# Side-chain swaps in a minibinder against a cupin protein

The starting design is a helical minibinder of 72 residues, set against a cupin domain-containing protein from Actinomycetes. Every structure and binding effect described here is computed, not measured.

Target sequence: MQITRSTLTTVKGPRDWFTGDVWIDAVAAAPPPSRVSANLVHFTPGARTHWHRHPLSQTVFVTEGVGLCQRRGGPVEVIRPGDRVLFEADEEHWHGAAPDRLMVHLAINEGDADHDVVHWLSPVTDEEYAAAPATS

Starting binder: SEEEQEEEIYEALKANEERLSREALRRMVEEIREYFGRTGSERFLRAALRFAKRQGLEEEARELEEALRRRR

The two are predicted to dock like this:
Amino acid sequence: MQITRSTLTTVKGPRDWFTGDVWIDAVAAAPPPSRVSANLVHFTPGARTHWHRHPLSQTVFVTEGVGLCQRRGGPVEVIRPGDRVLFEADEEHWHGAAPDRLMVHLAINEGDADHDVVHWLSPVTDEEYAAAPATS
Amino acid sequence: SEEEQEEEIYEALKANEERLSREALRRMVEEIREYFGRTGSERFLRAALRFAKRQGLEEEARELEEALRRRR
């Protein structure tokens, strides 16, 4: 049993993975042979991931604020506290905060046998982002 | 360092001041107090306090000061 107290180390999400300002707290990094990780991700208004995909699935559980997500070829969807999003293996997608709201979510990721977790793609353009439905 | 991260957070909040309305800025500050403070990070609260003072959001600044006192 390992207890990590509430003083989590927060790191800024790199520009290679995010548009806008994002801060990430590590919640879980399971020791080998497990490949599960979990992060609490804090998005400022308008901030979002780049397009990305996972070799396995990703689960996003919204805890605070108002978020947006989209799979490639689908509409932008609004996500709210309590909502859970399952992104399937190799499904290209993004998620982030609404234009005028913060958003916080837990992200649960699984690495494959080669320790690959995520494949980052291009930024979500302002045009793609602006296609979001009204969030008020 | 914590001080460098606090500065980064403050600059990120400040980057929104021309794009967002005063009501949205107030809401952003309130949401930081409620949302980001629950991760145990005082850095968000301190950055939000600086931002609230810059914006003249006096009630929100008092609430942030109280929240910071409760965490000590």
């Amino acid at each position: 049993m390992q207890i990590t107290r509430s003083t989590l180390t927060t790191v800024k999400g790199p520009r290679d993975w995010f548009t806008g300002d994002v801060w990430i707290d590590a919640v879980a990094a399971a020791p080998p042979p497990s490949r599960v990780s979990a992060n609490l991700v804090h998005f400022t208004p308008g901030a979002r991931t780049h397009w990305h995909r996972h070799p396995l699935s990703q689960t996003v559980f919204v805890t605070e604020g108002v978020g947006l997500c989209q799979r490639r070829g689908g509409p932008v969807e609004v996500i709210r506290p309590g909502d859970r999003v399952l992104f399937e293996a190799d499904e290209e997608h993004w998620h982030g905060a609404a234009p005028d709201r913060l958003m916080v979510h837990l992200a649960i990721n699984e690495g494959d046998a080669d320790h690959d977790v995520v494949h980052w793609l291009s930024p979500v353009t302002d045009e793609e982002y602006a296609a979001a439905p009204a969030t008020s | 360092s914590e001080e460098e991260q606090e500065e980064e957070i403050y600059e990120a909040l400040k980057a929104n001041e021309e794009r967002l309305s005063r009501e949205a800025l107030r809401r952003m500050v309130e949401e930081i107090r409620e949302y980001f403070g629950r991760t145990g990070s005082e850095r968000f609260l301190r950055a939000a306090l600086r931002f609230a003072k810059r914006q003249g959001l006096e009630e929100e600044a008092r609430e942030l000061e109280e929240a910071l006192r409760r965490r000590r």

The binder's first helix runs past target Thr10, Trp23 and Pro45. Its second covers target His42, Leu102 and Val104, with salt bridges to target Glu64 and Arg101, and its third reaches target Thr10 and Trp23. Each design is compared with the reference, the best design so far.

## R19I

Binder Arg19, in helix 1, hydrogen-bonds to the backbone of target Pro45 and Pro99. Would R19I be a step backward?

Result: Yes, predicted binding worsens, and no reliable pose emerges. Isoleucine's side chain cannot donate hydrogen bonds, so the binder probably loses an anchor on these target loops.

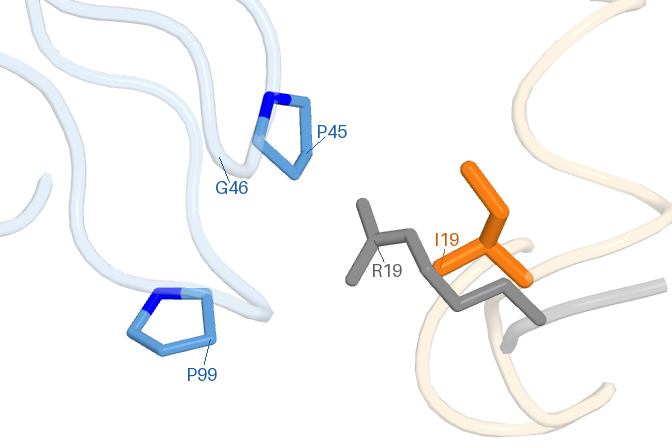
R19I near target Pro45, Gly46 and Pro99, with the old side chain gray, the new one orange and target residues blue. Throughout, dashed lines are the polar contacts of just the one model drawn; a bond that most other predictions lack is treated as absent in the text.

## Q5S and F44M

Binder Gln5 hydrogen-bonds to the backbone of target Thr10, while binder Phe44 rests on target Thr10 and Trp23. Do Q5S and F44M leave binding unchanged?

Result: No, computed binding goes down. Ser5 makes no lasting contact, and Met44 keeps only target Trp23. Binder Tyr35 gains contacts with target Asp25 and Leu40, which apparently cannot offset the losses at target Thr10.

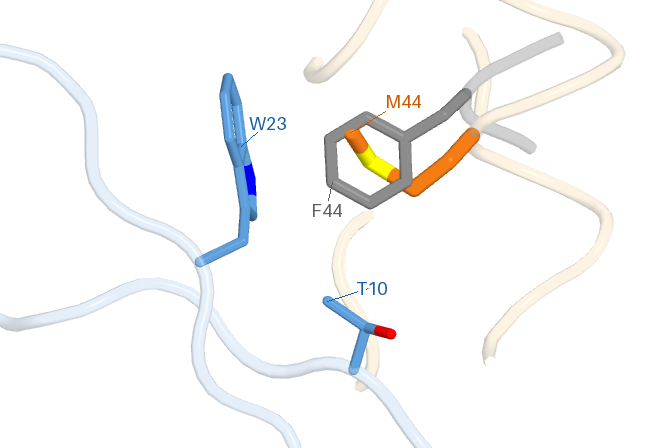
F44M beside target Thr10 and Trp23.

## I32L, Y35N, S41N and F44V

Binder Ile32 grazes target Leu102, and binder Ser41 grazes target Thr10. Binder Tyr35 lies against target Glu64 and Leu102, and binder Phe44 against target Thr10 and Trp23. Are these four swaps worth making?

Result: Probably not; binding is predicted to fall. Leu32 settles on target Leu102 and Asn41 hydrogen-bonds to target Thr10, but Asn35 keeps only target Glu64 and Val44 loses touch. Removing two aromatic rings may cost more than the new contacts supply.

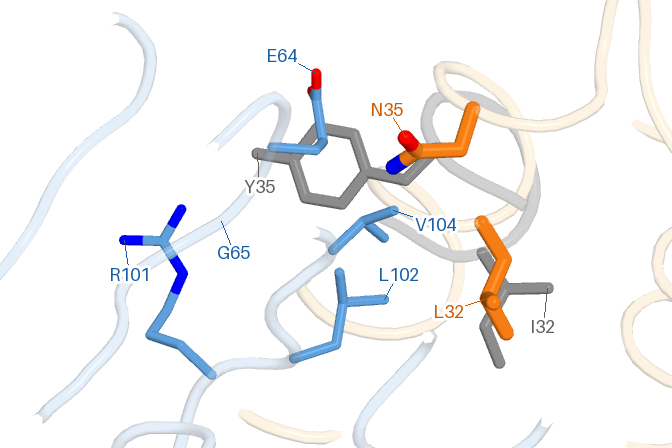
Y35N and I32L near target Glu64, Leu102 and Val104.

## A12L and E31V

Binder Ala12 sits against target Asp21 and Trp23. Binder Glu31 forms a salt bridge with target Arg101 and touches target Leu102, hydrogen-bonding to its backbone. With A12L and E31V, should we expect improvement?

Result: No, expect a steep decline, with no dependable pose. Leucine may crowd a space suited to alanine, and valine cannot form the salt bridge. Either could be responsible.

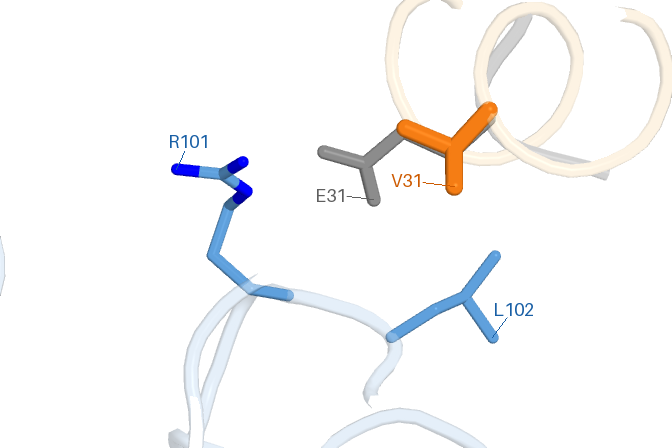
E31V near target Arg101 and Leu102, with the variant laid onto the earlier design's pose.

## F36H

Binder Phe36, in helix 2, nestles against target His42, Leu102 and Val104. Would F36H set the binder back?

Result: No, the prediction is closer to standing still. His36 hydrogen-bonds to target His42, which may compensate for the lost nonpolar packing.

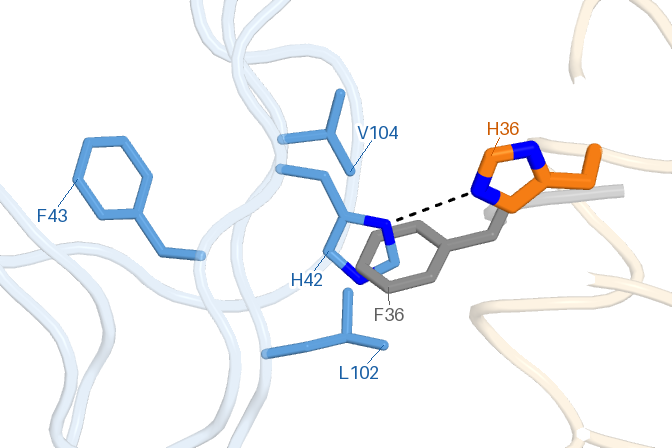
F36H near target His42, Leu102 and Val104.

## R19L and R27D

Binder Arg19 holds the backbone of target Pro45 and Pro99. Binder Arg27 leans on target Arg101 despite their shared positive charge. Do R19L and R27D leave binding as it is?

Result: No, predicted binding drops sharply and the pose is uncertain. Aspartate removes the like-charge pairing, but any benefit is probably swamped by losing Arg19's hydrogen bonds.

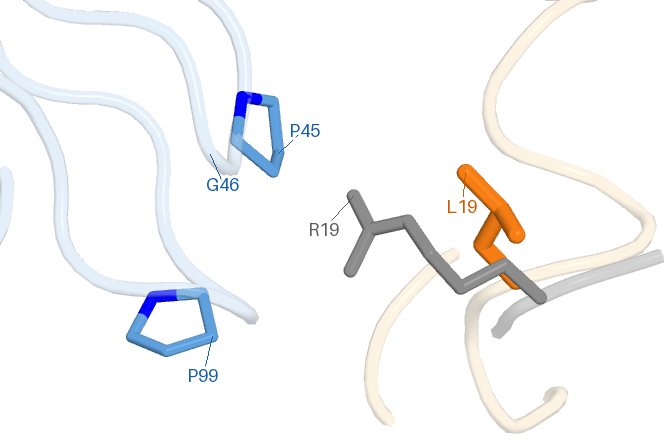
R19L near target Pro45, Gly46 and Pro99.

## A12L and R19S

In helix 1, binder Ala12 meets target Asp21 and Trp23, and binder Arg19 bonds to the backbone of target Pro45 and Pro99. Is A12L with R19S worth trying?

Result: Probably not; a large loss is predicted, without a convincing pose. Serine can donate a hydrogen bond but likely lacks arginine's reach. Leucine may add crowding, though its share cannot be separated.

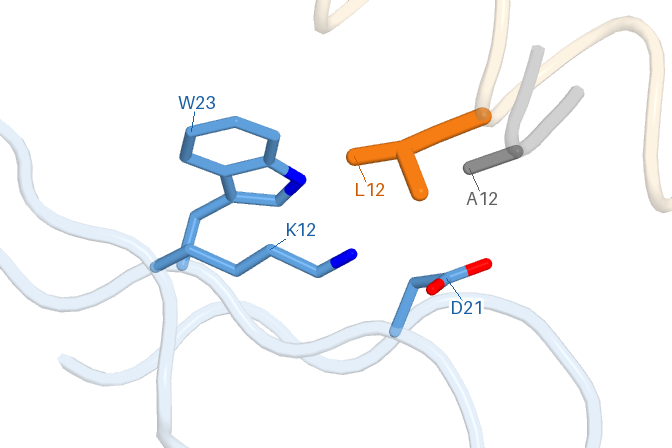
A12L near target Lys12, Asp21 and Trp23.

## F36M

The ring of binder Phe36 covers target His42, Leu102 and Val104. If we introduce F36M, should the binder improve?

Result: No, expect no meaningful change. Met36 touches only target His42. Binder Glu8 replaces Ala12 against target Trp23, and binder Glu31 loses its backbone hydrogen bond. As with histidine, contact with target His42 survives, which may be enough here.

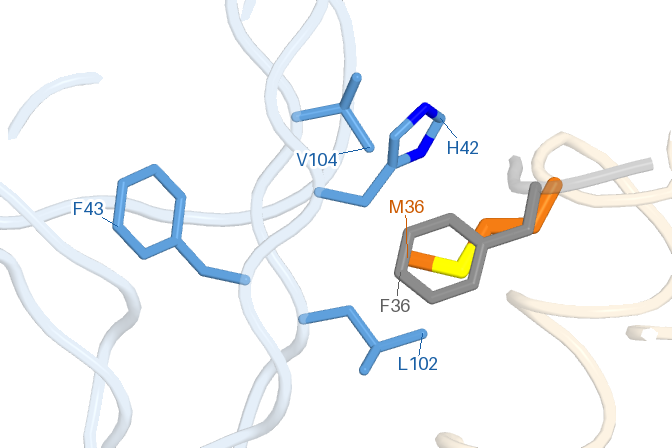
F36M near target His42, Leu102 and Val104.

## R27H, F36Y, R43V and F44H

Binder Arg27 lies along target Arg101, and binder Phe36 on target His42, Leu102 and Val104. Binder Arg43 has no stable contact, while binder Phe44 meets target Thr10 and Trp23. Would these swaps be a step backward?

Result: Yes, modelled binding worsens. Tyr36 touches and hydrogen-bonds to target His42, His27 only skims target Arg101, and Val43 stays clear. His44 keeps target Thr10, but both it and binder Ala12 lose target Trp23, a plausible cause of the decline.

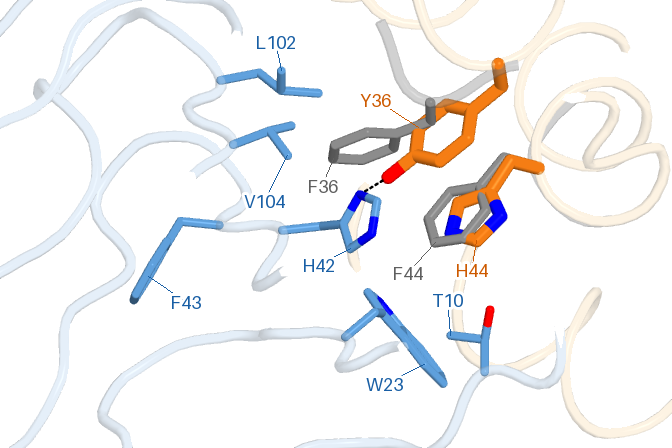
F36Y and F44H near target Thr10, Trp23, His42 and Leu102.

## N16Q

Binder Asn16, in helix 1, only brushes target Pro45. Does N16Q leave binding unchanged?

Result: No, predicted binding goes up. Gln16 rests on target Pro45 and hydrogen-bonds to its backbone. One extra methylene seems to bring the same amide group within reach. This design becomes the reference.

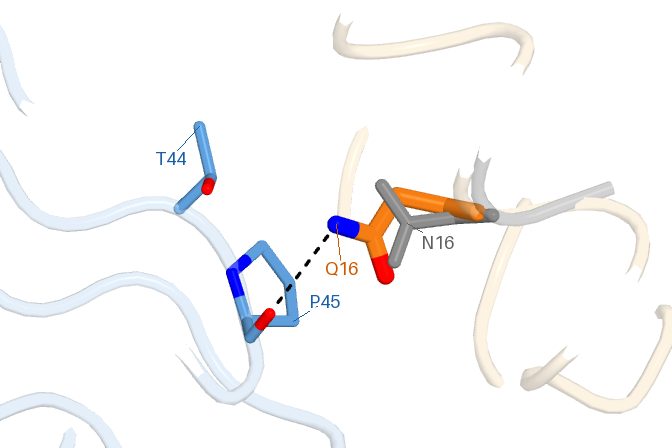
N16Q beside target Thr44 and Pro45.

## Q16K and R19F

Binder Gln16 touches target Pro45 and bonds to its backbone, and binder Arg19 here bonds to the backbone of target Pro99. Are Q16K and R19F worthwhile?

Result: Probably not; binding is predicted to fall a long way. Lys16 keeps the contacts with target Pro45 and adds a hydrogen bond to target Thr44, but Phe19 finds no steady partner. Given R19I, losing the arginine is the likelier cause.

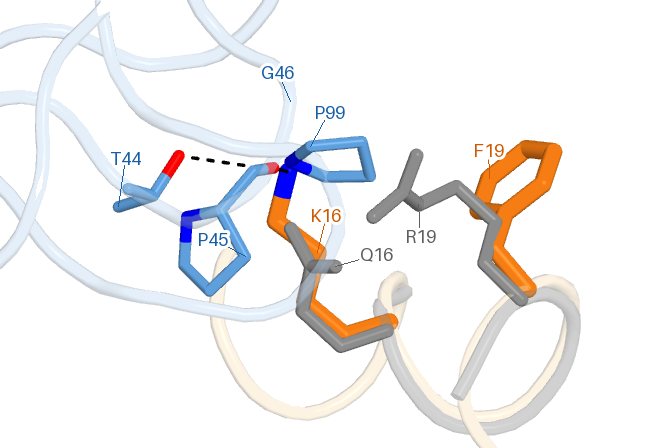
Q16K and R19F near target Thr44, Pro45 and Pro99.

## Q5E, L20I, S41A and R43A

Binder Gln5 bonds to the backbone of target Thr10, and binder Leu20 lies on target Pro45 and Asp100. Binder Ser41 has no lasting contact, and binder Arg43 grazes target Leu8 and Thr10. Should we expect these swaps to help?

Result: Yes, improvement is expected. Ile20 keeps leucine's partners, and Ala41 tucks against target Thr10. Glu5 only skims the target, Ala43 stays clear, and binder Glu31 loses its backbone bond and its packing against target Arg101. The contacts do not clearly explain the gain. All four swaps enter the reference.

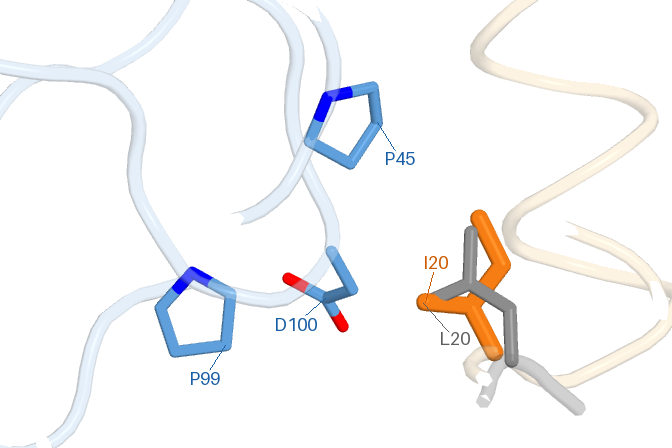
L20I near target Pro45, Pro99 and Asp100.

## A24K, M28G, T39S and F44I

Binder Ala24 and Thr39 lightly touch target Asp100 and Ser6, respectively. Binder Met28 rests on target Pro45, and binder Phe44 on target Trp23. Would these swaps be a step backward?

Result: Yes, predicted binding worsens greatly, and no pose can be trusted. Glycine removes the side chain that meets target Pro45 and may loosen helix 2, while isoleucine may fit target Trp23 poorly. No single swap can be blamed.

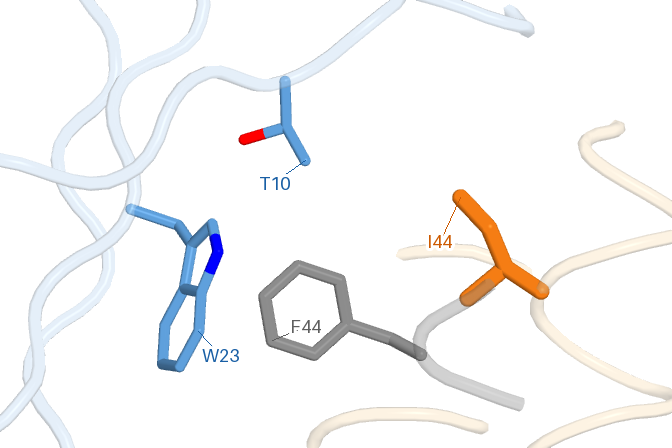
F44I near target Thr10 and Trp23, with the variant laid onto the earlier design's pose.

## R33A and E42P

Neither binder Arg33, in helix 2, nor binder Glu42, at the start of helix 3, holds a steady target contact. Do R33A and E42P leave binding unchanged?

Result: No, computed binding goes up. Pro42 sits against target Leu8, while Ala33 stays off the interface. Proline suits a helix's first turn and may steady this corner, though alanine could also contribute. Both swaps are carried into the reference.

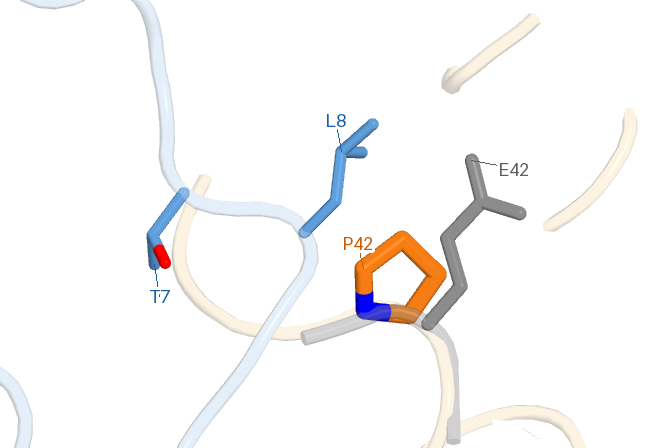
E42P beside target Thr7 and Leu8.

## E5R and A24S

In this reference, binder Glu5 rests on target Thr9 and bonds to the backbone of target Thr10. Binder Ala24 grazes target Asp100. Are E5R and A24S worth it?

Result: Probably not; binding is predicted to fall. Arg5 keeps the backbone bond but shifts from target Thr9 onto Thr10, which binder Phe44 now also touches. Ser24 still grazes target Asp100. These small changes offer no clear explanation.

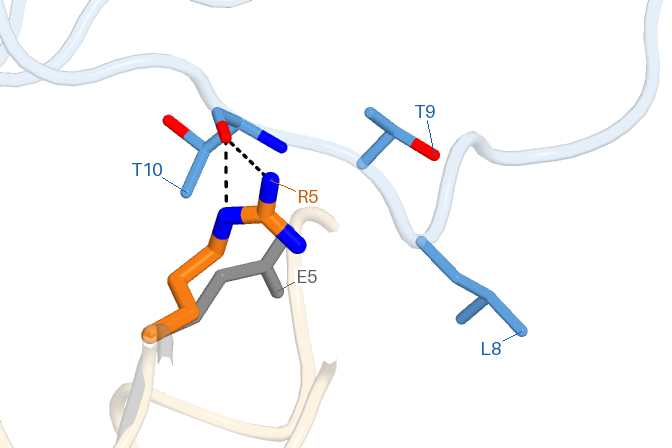
E5R near target Leu8, Thr9 and Thr10.

## E5S, Q16Y, Y35L and F44L

Binder Glu5 engages target Thr9 and Thr10, and binder Gln16 holds target Pro45. Binder Tyr35 now covers target His42, Glu64 and Val104, and binder Phe44 meets target Trp23. With these swaps, should we expect improvement?

Result: No, expect a large decline and no reliable pose. Serine is short, tyrosine is bulkier than glutamine, and leucines lack the flat faces of the rings they replace. Several footholds probably weaken together.

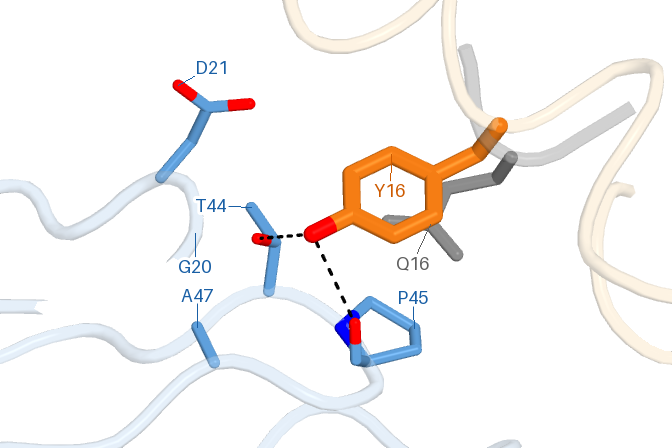
Q16Y near target Asp21, Thr44 and Pro45.

## G40S and A41Q

In the loop before helix 3, binder Gly40 skims target Ser6, Thr7 and Asp25, and binder Ala41 fits against target Thr9 and Thr10. Would G40S and A41Q be a step backward?

Result: Yes, predicted binding is much worse. Ser40 still skims the target, and Gln41 trades alanine's packing for a hydrogen bond to target Asp25. Binder Glu5 slips off target Thr9, and binder Tyr35 off target His42. Larger residues may distort this close-fitting turn.

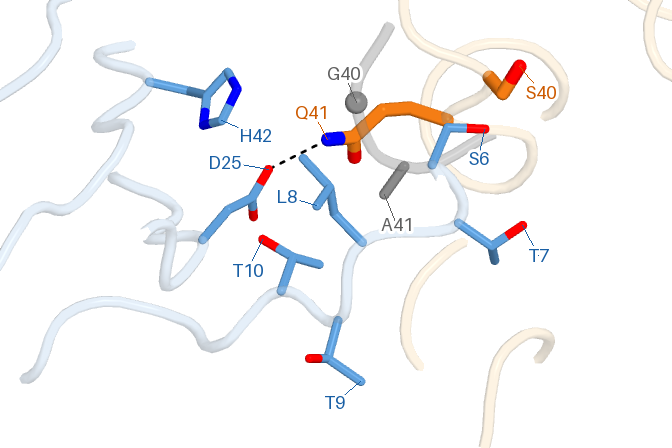
A41Q and G40S near target Ser6, Thr7, Thr9, Thr10 and Asp25.

## E5D, Y35R, P42A and F44I

Binder Glu5 meets target Thr9 and Thr10, and binder Tyr35 spans target His42, Glu64 and Val104. Binder Pro42 touches target Leu8, and binder Phe44 target Trp23. Do these swaps leave binding unchanged?

Result: No, modelled binding goes far down. Arg35 forms a salt bridge with target Glu64 but gives up tyrosine's other partners. Asp5 and Ile44 hardly reach the target, Ala42 loses contact, and binder Arg19 releases target Pro99. A new salt bridge apparently cannot repay such widespread losses.

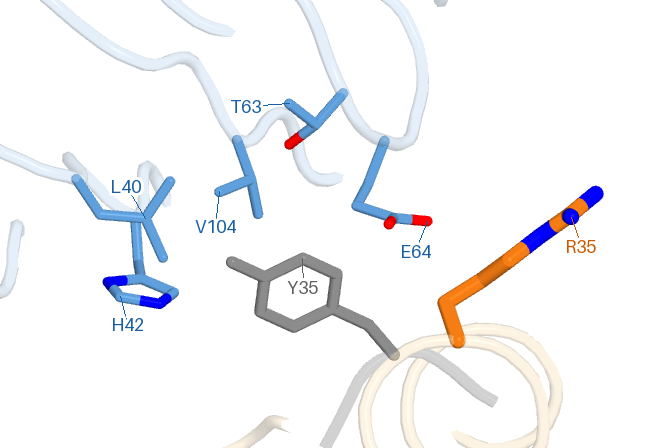
Y35R near target His42, Glu64 and Val104.

## The best design

The best design carries Q5E, N16Q, L20I, R33A, S41A, E42P and R43A. It is predicted to bind far better than the start, and its modelled interface is a confident one.

Final binder: SEEEEEEEIYEALKAQEERISREALRRMVEEIAEYFGRTGAPAFLRAALRFAKRQGLEEEARELEEALRRRR

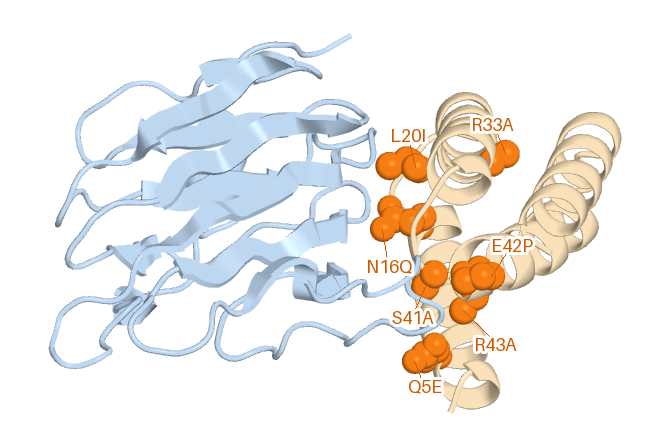
The final complex, with the target pale blue, the binder pale orange and side chains that differ from the start as orange spheres.

## What this target wants

The predictions favor long hydrogen-bond donors reaching the backbone of target Pro45 and Pro99. Binder Gln16 and Arg19 have the firmest support, each from a single swap. Binder Ile20 and Met28 add nonpolar packing against target Pro45.

They also favor binder Phe44 and a small Ala12 against target Trp23, which binder Ile9 touches too, and binder Tyr35 across target His42, Glu64 and Val104. Binder Glu31 and Arg38 supply opposite charges for target Arg101 and Glu64. Along target Leu8 to Thr10, the preferred arrangement is binder Glu5 with a compact Gly40, Ala41 and Pro42. These preferences rest on modelled contacts and combined swaps, so they are less certain. Binder position 36 is more forgiving, accepting phenylalanine, histidine or methionine against target His42.

On the binder, the predictions argue against replacing Arg19, enlarging Ala12 or the residues at 40 and 41, and giving up Tyr35 or Phe44. A new hydrogen bond or salt bridge is a poor bet when it comes with the loss of existing contacts.